Sequence changes at the predicted interface between an antibody Fv and an HNH nuclease domain-containing protein from Myroides

The target was an HNH nuclease domain-containing protein from Myroides, with the sequence MKYAKPKGIKPISDKRKTEIQQYTILRKEFLSDPKNQICPITKQPTTDVHHKKGRVGSLFLDTRYWLAVSREGHRIIEENPEWAKENGYSLNRLN

The starting antibody Fv, heavy chain (HC) then light chain (LC), was VH: EVQLQQSGTVLARPGASVKMSCKASGYTFTKYHMHWVKQRPGQGLEWIGTILPRFNVTSYNQKFKGKAKLTAVTSASTAYMEVSSLTNEDSAVYYCTRDDVLGRDGLDYWGQGTSVTVSS VL: DVLMTQTPLSLPVSLGDQASISCRSSQSLLNSDGINLLEWYLQKPGQSPKLLIYKASNRASGVPDRFSGSGSGTDFTLKISRVEAEDLGVYYCFQFYSSQTFGGGTKLEIK

Predicted structure:
């Protein structure tokens, strides 16, 4: 079976495989877009996608809530959640 | 009133280093990027780099990596730039200027400039 | 890096003339929010640069309405409807879309 694995290891679902493939395509397009080349926080070149509303469910692929960030900028957001919300770099899921 | 007060004129020898300062007043120092800009005599403006003092994070024009070093002391509301291995090409006026992290309202306030002259 | 080309390099005018200065970027400066990350600065003789226009078309505080910015993407224009003596100096465009780069400058001077 294509997804059969040894006992004790769960295969990746077809839905999850599709999400990963789509994410890879969207991320490549997003990072290639001239609009997304500079991290607003650090002014360094963009290397990462930050999910402003998180990655749960449909938000994972919702590019409306993607932010272009440098690795250092991404770390700043993750280490400083209240600062990130104050500056609009992170949002609550219900917003 | 927002003010950016820069340190005084520097006369230096080739191969030395100079560290200049930009003291900010009239605003929350940690909420703004501080940019540095070079202008050689009779020439245009050249962006050197920026620092966000809250996180001590920097970004440099590739031309100035290893040449310029940006630091800040938040308790003193002061940004610094050190230019190393000085040559005649480093003779210039150096400006500090601020940029709002949130608003992107441009480089709205500039220091008066620090003149650096490198001569043998 | 984004290349910024200003034309003309020198623009001689008579007082009261309209002036038009061009700035062209090697790639679009329009960000994901639909904002052009381009600014205009004036440096008068012996002075620090001063912000005139941000986001391509917004006048900074205290800038007279005879100054207007226009354009989008790669082509931008600064216009002065009636040049006054206080407008003389060197005009720079500045992009902060990819790295940060000034244009080469346009000197506005009396004929």
């Amino acid at each position: 079976m294509k997804y059969a694995k040894p006992k004790g290891i769960k295969p990746i679902s077809d839905k999850r495989k599709t999400e990963i493939q789509q994410y890879t395509i969207l991320r490549k397009e997003f990072l290639s877009d001239p609009k997304n080349q500079i991290c607003p926080i650090t002014k360094q070149p963009t290397t990462d996608v930050h999910h402003k509303k998180g990655r749960v469910g449909s938000l994972f692929l919702d590019t409306r809530y993607w932010l272009a960030v440098s690795r250092e900028g991404h770390r700043i957001i993750e280490e400083n959640p209240e600062w990130a919300k104050e500056n609009g770099y992170s949002l609550n899921r219900l917003n | 009133e927002v003010q950016l007060q820069q340190s005084g004129t520097v006369l230096a020898r080739p191969g030395a280093s100079v560290k200049m300062s930009c003291k900010a007043s009239g605003y929350t120092f940690t909420k703004y990027h501080m940019h540095w800009v070079k202008q050689r005599p009779g020439q245009g403006l050249e962006w050197i780099g920026t620092i966000l003092p809250r996180f001590n994070v920097t970004s440099y024009n590739q031309k100035f990596k290893g040449k310029a070093k940006l630091t800040a002391v938040t308790s003193a509301s002061t940004a610094y730039m050190e230019v190393s291995s000085l040559t005649n090409e480093d003779s210039a006026v150096y400006y500090c200027t601020r940029d709002d992290v949130l608003g992107r309202d441009g480089l709205d306030y500039w220091g008066q400039g620090t003149s650096v002259t490198v001569s043998s | 890096d984004v290349l910024m080309t200003q034309t003309p390099l020198s623009l001689p005018v008579s007082l009261g003339d309209q002036a038009s200065i061009s700035c062209r970027s090697s790639q679009s400066l329009l960000n994901s929010d639909g904002i052009n990350l381009l600014e205009w600065y004036l440096q008068k003789p012996g002075q620090s640069p001063k912000l005139l226009i941000y986001k391509a078309s917004n006048r900074a505080s205290g800038v007279p309405d005879r100054f207007s910015g226009s354009g989008s993407g790669t082509d931008f224009t600064l216009k002065i409807s009636r040049v006054e003596a206080e407008d003389l100096g060197v005009y720079y465009c500045f992009q902060f879309y990819s790295s940060q780069t000034f244009g080469g400058g346009t000197k506005l001077e009396i004929k």

Every structure and every verdict on binding below was computed; nothing was measured. Residues are numbered sequentially along each chain.

The first mutant carried a single swap, S to G at LC position 98, in CDR-L3. In the starting design, the first reference, S98 made only light contact with target Q37 and I38. Predicted affinity increased, and the mutant became the new reference. G98 still touched Q37 and I38 lightly and now also reached P34, while N31 in CDR-L1 came to rest against target K35. The smaller residue may have let the light chain sit slightly closer, although the contacts changed too little to prove it.

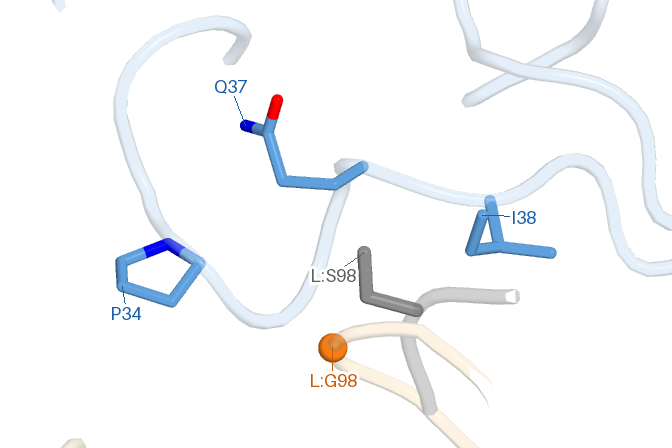
Close-up of S to G at LC position 98, with the old side chain in gray, the new one in orange and target residues P34, Q37 and I38 in blue. Dashes in these pictures mark polar contacts in a single prediction; the text follows the consensus of the predictions, so the two can differ.

The next mutant combined L to M at HC position 52, in CDR-H2, with S to M at LC position 99, in CDR-L3. L52 had packed against target I41, and S99 had only brushed target I38. The pair was predicted to bind far worse, so the reference was kept. The model could not settle on a placement for this mutant, which leaves no new contacts to compare. Nor can the fall be assigned to either swap. The LC change put a long, flexible, nonpolar side chain where a small polar one had been, and the HC change altered a residue in direct contact with the target; either could have contributed.

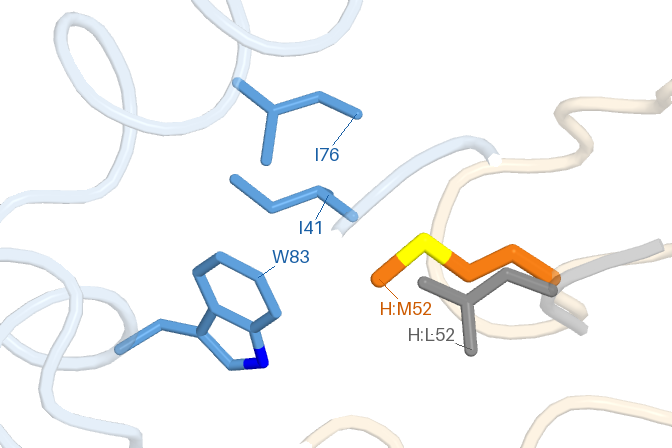
Close-up of L to M at HC position 52, with target residues I41, W83 and I76.

V to T at HC position 57 was then tried alone. In the reference, V57 lay in CDR-H2 against target T42, E72 and I76. The mutant came out behind in the prediction and was set aside. T57 kept its packing on T42 and gained hydrogen bonds to Q44 and E72, but it no longer packed on I76, and LC N31 lost its hold on K35. Threonine is close to valine in size but more polar, so the likely cost was the lost nonpolar contact with I76, which the new hydrogen bonds apparently did not repay.

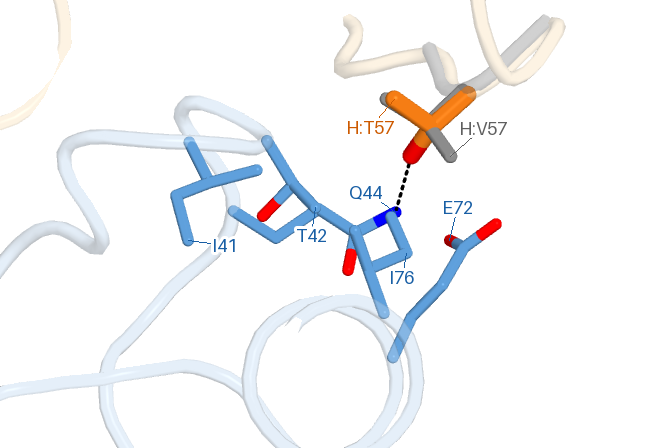
Close-up of V to T at HC position 57, with target residues I41, T42, Q44, E72 and I76.

The same position was tested with V to I, again starting from V57 packed on target T42, E72 and I76. Here predicted affinity decreased sharply, and the reference stood. No dependable arrangement of the complex emerged, so the new side chain's contacts cannot be described. Isoleucine is as nonpolar as valine but larger, which suggests that this part of the interface had little room for extra bulk.

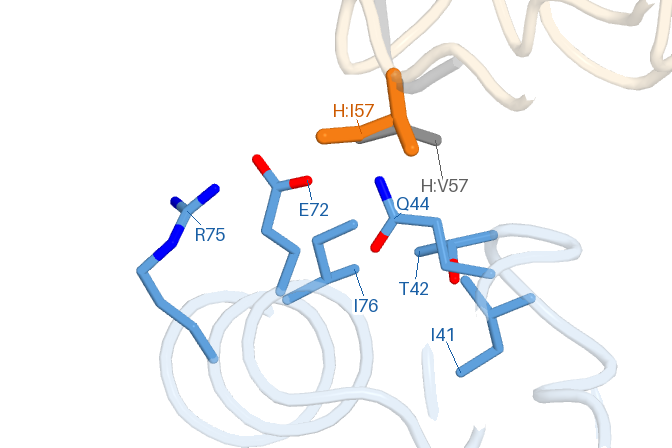
Close-up of V to I at HC position 57, with target residues I41, T42, Q44, E72, R75 and I76.

Another mutant paired V to S at HC position 57 with Y to D at LC position 97. V57 had the same packing as before, and Y97, in CDR-L3, made slight contact with target P34, K35 and I38. The combination was predicted to bind far worse and was not carried forward. Once more the modelled complex had no trustworthy geometry. Serine is smaller and more polar than valine, and aspartate gives up the aromatic ring of tyrosine, so both swaps removed nonpolar surface. Their separate effects remain unknown.

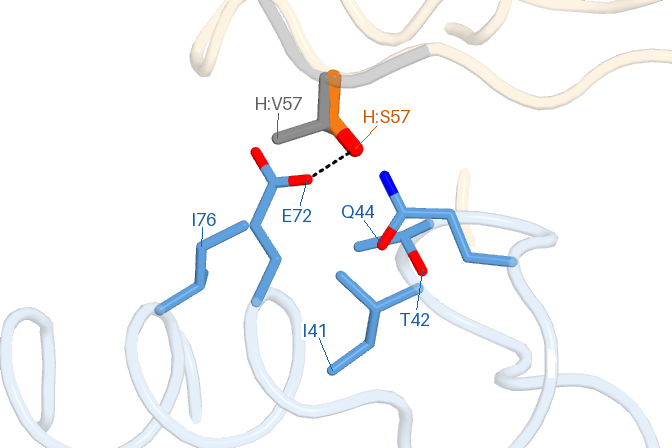
Close-up of V to S at HC position 57, with target residues I41, T42, Q44, E72 and I76.

Two HC swaps came next: T to I at position 58, in CDR-H2, and D to T at position 99, in CDR-H3. The backbone of T58 had formed a hydrogen bond with target Q44, while D99 had touched target K43 only lightly. This mutant, too, fell far behind in the prediction, leaving the reference unchanged. The model offered no reliable pose. The swap at 99 removed a negative charge near a lysine, and the one at 58 introduced a larger, nonpolar side chain, but this mutant alone could not separate them.

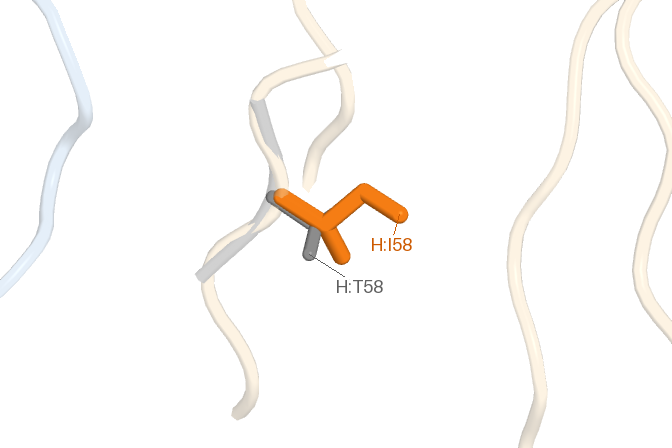
Close-up of T to I at HC position 58, where no target residue is close enough to be drawn.

T to I at HC position 58 was then made by itself, with D99 left in place. The contact at stake was again the backbone hydrogen bond to target Q44. Predicted affinity dropped by a large margin, and the reference was retained. The swap at 58 was therefore enough on its own to produce a large predicted loss, though what D to T at 99 added is still unclear. With the pose unresolved, the contacts do not explain the result. Isoleucine also has a backbone able to form hydrogen bonds, so a change in the loop caused by its bulkier, nonpolar side chain is a possibility, not a finding.

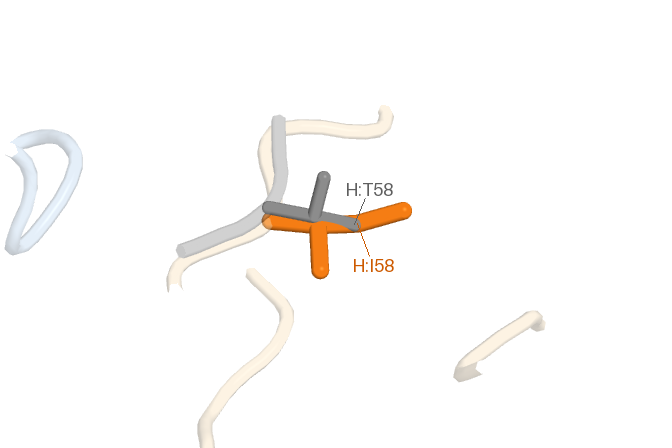
Close-up of the single swap T to I at HC position 58, where no target residue is close enough to be drawn.

A broader mutant held four swaps: H to Y at HC position 33, L to G at HC position 102, S to G at LC position 32 and F to A at LC position 96. H33, in CDR-H1, had bonded through its side chain to the backbone of target I41 and packed on K43. L102, in CDR-H3, had packed on target Y89; S32, in CDR-L1, had touched K35 slightly; and F96, in CDR-L3, had no steady contact with the target. The mutant came out ahead in the prediction and became the reference. Y33 now bonded to the backbone of P40 and I41 and packed on both I41 and K43. G102 kept only a light touch on Y89, G32 still brushed K35, and A96 remained out of contact. LC Y97 gained a hydrogen bond to the backbone of P34. Against this, HC V57 lost its packing on I76, HC S59 lost its packing on Q44, and LC N31 lost its packing on K35. The wider reach of the aromatic, hydrogen-bonding tyrosine is a plausible source of the gain, but the four swaps were not separated.

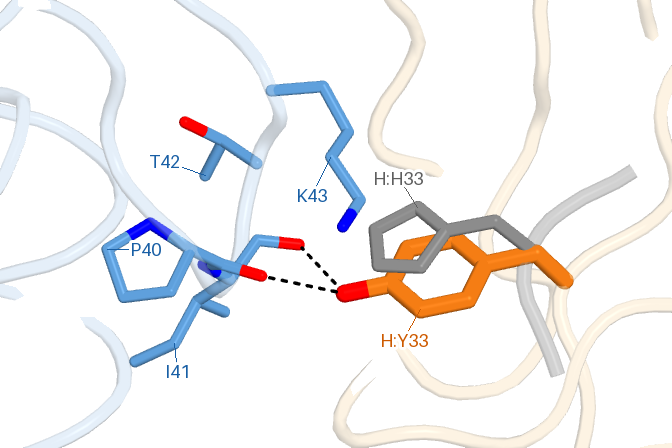
Close-up of H to Y at HC position 33, with target residues P40, I41, T42 and K43.

L to F at LC position 30 was a single swap in CDR-L1, where L30 had touched target K35 lightly. The mutant was predicted to bind about as well as the reference, which was kept. F30 made the same slight contact, and LC Y97 lost its hydrogen bond to the backbone of P34. At the edge of the contact area, exchanging one large nonpolar side chain for another seems to have mattered little.

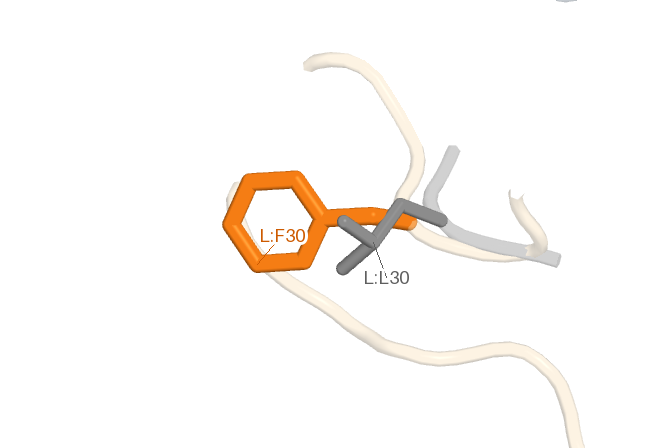
Close-up of L to F at LC position 30, where no target residue is close enough to be drawn.

V to F at HC position 101 enlarged a CDR-H3 residue that had packed on target Y89. Predicted affinity was essentially unchanged, and the reference stayed. F101 spread over I41, W83, N87 and Y89, while V57 regained packing on I76 and S59 regained it on Q44. The larger aromatic surface clearly found more to touch, yet the prediction showed no benefit, and the contacts do not say why.

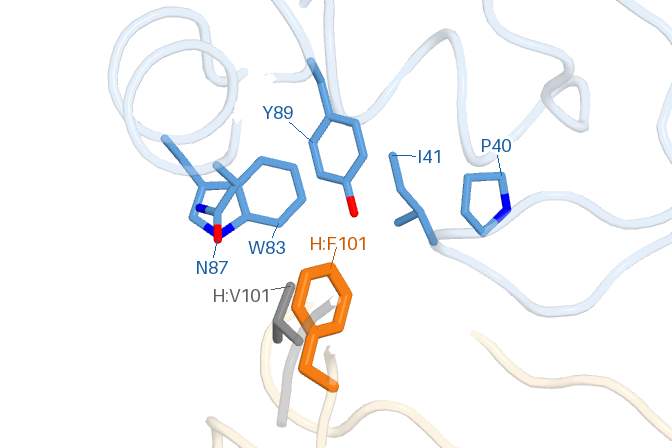
Close-up of V to F at HC position 101, with target residues P40, I41, W83, N87 and Y89.

N to E at LC position 31 placed a negative charge in CDR-L1, where N31 had made slight contact with target K35. The mutant was predicted to bind worse and was dropped. E31 had no steady contact with the target. An acid near a lysine might have been expected to help, but here no salt bridge formed; losing a faint contact is only a partial explanation.

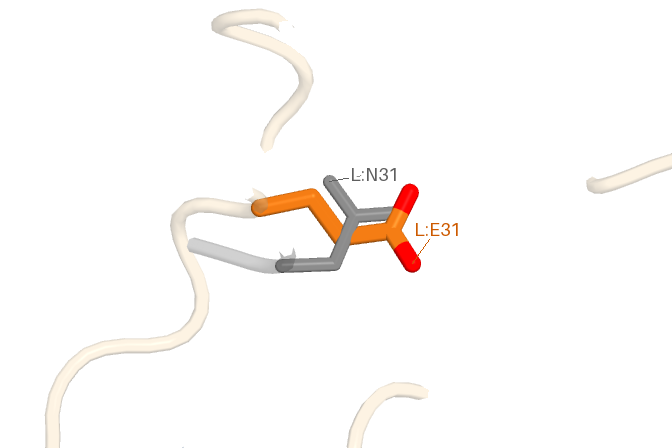
Close-up of N to E at LC position 31, where no target residue is close enough to be drawn.

D to E at HC position 99 kept the negative charge in CDR-H3 but lengthened the side chain. D99 had no steady contact with the target in this reference. Predicted affinity increased, and the mutant was adopted as the reference. E99 formed a salt bridge with target K43, and HC H35 came to pack on the same lysine. The longer acid probably reached a charge that aspartate could not.

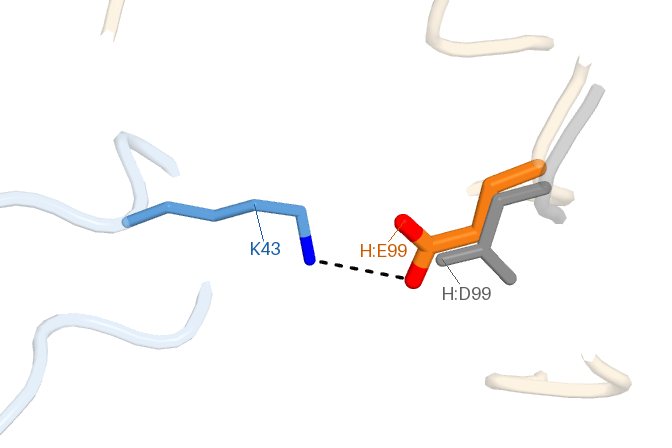
Close-up of D to E at HC position 99, with target residue K43.

The following mutant joined P to V at HC position 53, in CDR-H2, with G to D at LC position 34, in CDR-L1. Neither P53 nor G34 had steadily touched the target. Together they were predicted to bind better, and the pair was carried forward as the reference. D34 formed a salt bridge with target K35. V53 still made no steady contact, but its neighbor L52 now packed on I41. The new charge pairing offers a simple reason for the gain, though the contribution of V53 was not tested separately.

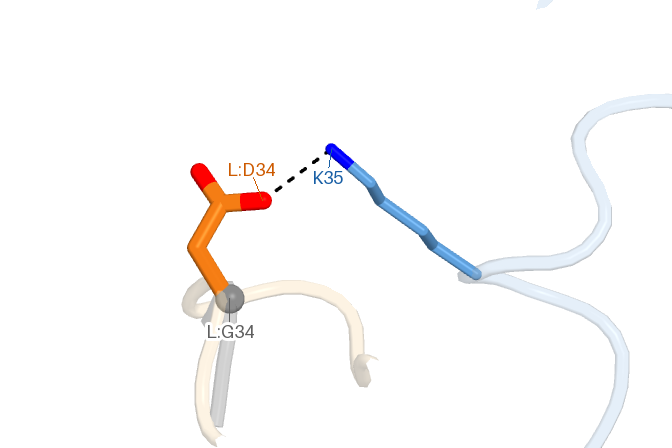
Close-up of G to D at LC position 34, with target residue K35.

Y to M at HC position 33 revisited CDR-H1. Y33 had bonded to the backbone of target P40 and I41 and packed on I41 and K43. The mutant came out behind in the prediction, and the reference was unchanged. M33 packed on K43 alone, and HC H35 lost its own packing there. Methionine is nonpolar and cannot replace the hydrogen bonds of the tyrosine hydroxyl, which probably accounts for at least part of the loss.

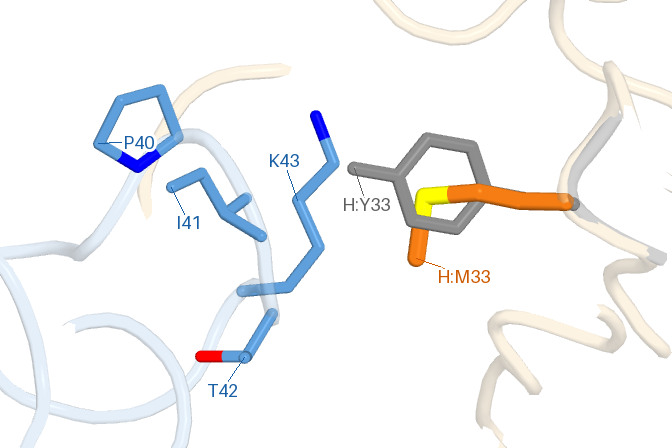
Close-up of Y to M at HC position 33, with target residues P40, I41, T42 and K43.

Four swaps were then combined: E to D at HC position 99, G to L at HC position 102, N to D at LC position 31 and Y to F at LC position 97. E99 had its salt bridge with target K43, while G102 and N31 lightly touched Y89 and K35 respectively. Y97 had bonded to the backbone of P34, K35 and Q37 and packed on K35, Q37 and I38. This mutant was predicted to bind worse and was not kept. D99 lost the salt bridge, and H35 lost its packing on K43. L102 packed on N87 and Y89, the backbone of V101 bonded to Y89, and D31 touched K35 no more firmly than N31 had. F97 packed on P34 and K35 without hydrogen bonds, and the backbone link between LC G32 and K35 was gone. The lost salt bridge is a likely contributor, in line with the earlier gain from D to E alone, but the other swaps may have shared in the decline.

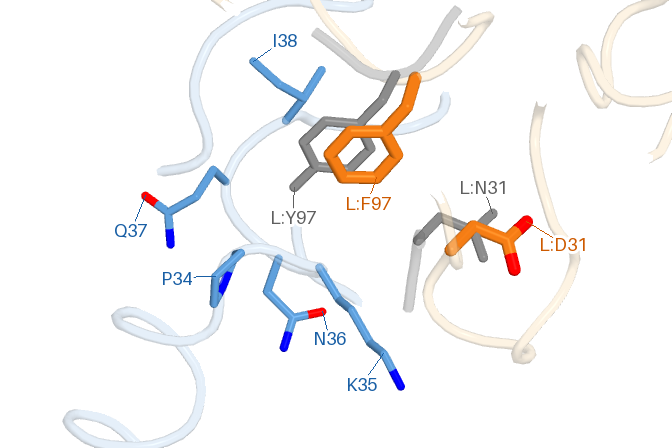
Close-up of Y to F at LC position 97 and N to D at LC position 31, with target residues P34, K35, N36, Q37 and I38.

Y to F at LC position 97 appeared again, this time with R to K at position 54, R to N at position 104 and L to K at position 107, all in HC. R54, in CDR-H2, had packed on target W83; R104, in CDR-H3, had touched P40 lightly; L107, also in CDR-H3, had no steady contact; and Y97 had the hydrogen bonds and packing just described. The outcome was level with the reference, which remained in place. K54 still packed on W83, N104 and K107 made no steady contact, and F97 packed on K35 and I38 without hydrogen bonds. Phenylalanine keeps the aromatic ring, which may have limited the cost of losing the hydroxyl, unless another swap offset it.

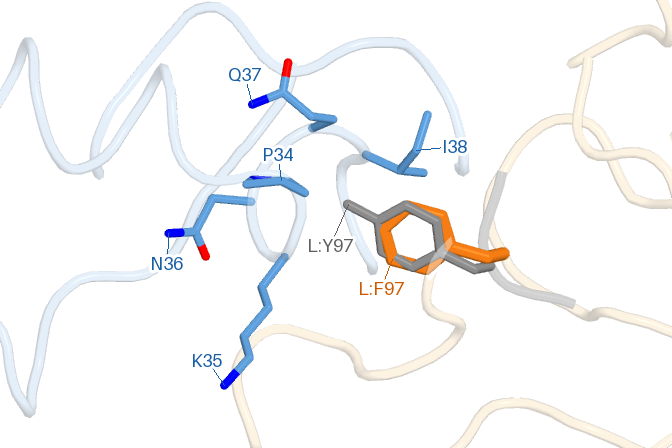
Close-up of Y to F at LC position 97, with target residues P34, K35, N36, Q37 and I38.

Another mutant combined H to R at HC position 35, S to R at HC position 59, G to A at LC position 32 and Y to S at LC position 97. H35, in CDR-H1, had packed on target K43. S59, in CDR-H2, had bonded to the backbone of K43 and packed on it. G32 had shared a backbone hydrogen bond with K35, and Y97 had its usual bonds and packing. Predicted affinity decreased, and the reference was kept. R35 placed a positive charge close to K43, whereas R59 preserved the contacts of S59. A32 only touched K35 and N36, S97 lost steady contact altogether, and the backbone bond from HC T58 to Q44 disappeared. Like charges near K43 and the missing aromatic ring at 97 both fit the decline, but their shares cannot be told apart.

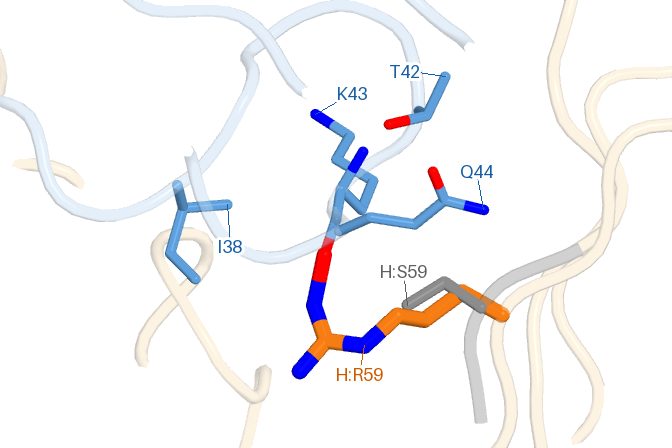
Close-up of S to R at HC position 59, with target residues I38, T42, K43 and Q44.

The best design overall was the reference established by P to V at HC position 53 with G to D at LC position 34. It also carried the earlier accepted swaps, and it was predicted to bind far better than the starting antibody. Its sequence, heavy chain then light chain, was VH: EVQLQQSGTVLARPGASVKMSCKASGYTFTKYYMHWVKQRPGQGLEWIGTILVRFNVTSYNQKFKGKAKLTAVTSASTAYMEVSSLTNEDSAVYYCTREDVGGRDGLDYWGQGTSVTVSS VL: DVLMTQTPLSLPVSLGDQASISCRSSQSLLNGDDINLLEWYLQKPGQSPKLLIYKASNRASGVPDRFSGSGSGTDFTLKISRVEAEDLGVYYCFQAYGSQTFGGGTKLEIK

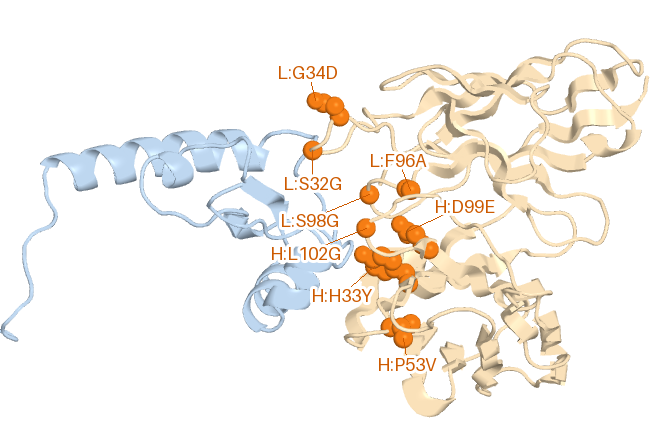
The whole final complex, with the target in pale blue, the binder in pale orange and the side chains that differ from the start shown as orange spheres.

Taken together, the predictions favored a binder that answers the target's lysines with well-placed acids and fits its nonpolar surface closely. At HC 99, glutamate was favored because it could pair with target K43; aspartate did not reach it. At LC 34, aspartate paired with K35, although its benefit was seen only alongside V53. Negative charge was not useful everywhere near K35, since glutamate at LC 31 was predicted to be worse than asparagine. Arginine at HC 35, close to K43, is best avoided on present evidence, though it was tested only in company.

At HC 33, the predictions favored tyrosine, which combines an aromatic ring with hydrogen bonding to the backbone of P40 and I41; methionine was weaker. At HC 57, they favored valine, a compact nonpolar side chain: threonine was worse and isoleucine far worse, while serine failed only as part of a pair. HC 58 is best left as threonine, since isoleucine alone brought a large predicted loss. HC F55, which packs on I76, N80 and W83, was never varied, so its importance rests on contacts alone.

Some positions looked more forgiving. Valine and phenylalanine were equivalent at HC 101, as were leucine and phenylalanine at LC 30. At LC 97, an aromatic residue seems advisable: phenylalanine appeared in a group that matched the reference, while serine and aspartate appeared only in groups that fell behind. Glycine was favored over serine at LC 98. More contact did not always mean stronger predicted binding, so a new side chain is better judged by its size, charge and polarity together than by how much of the target it covers.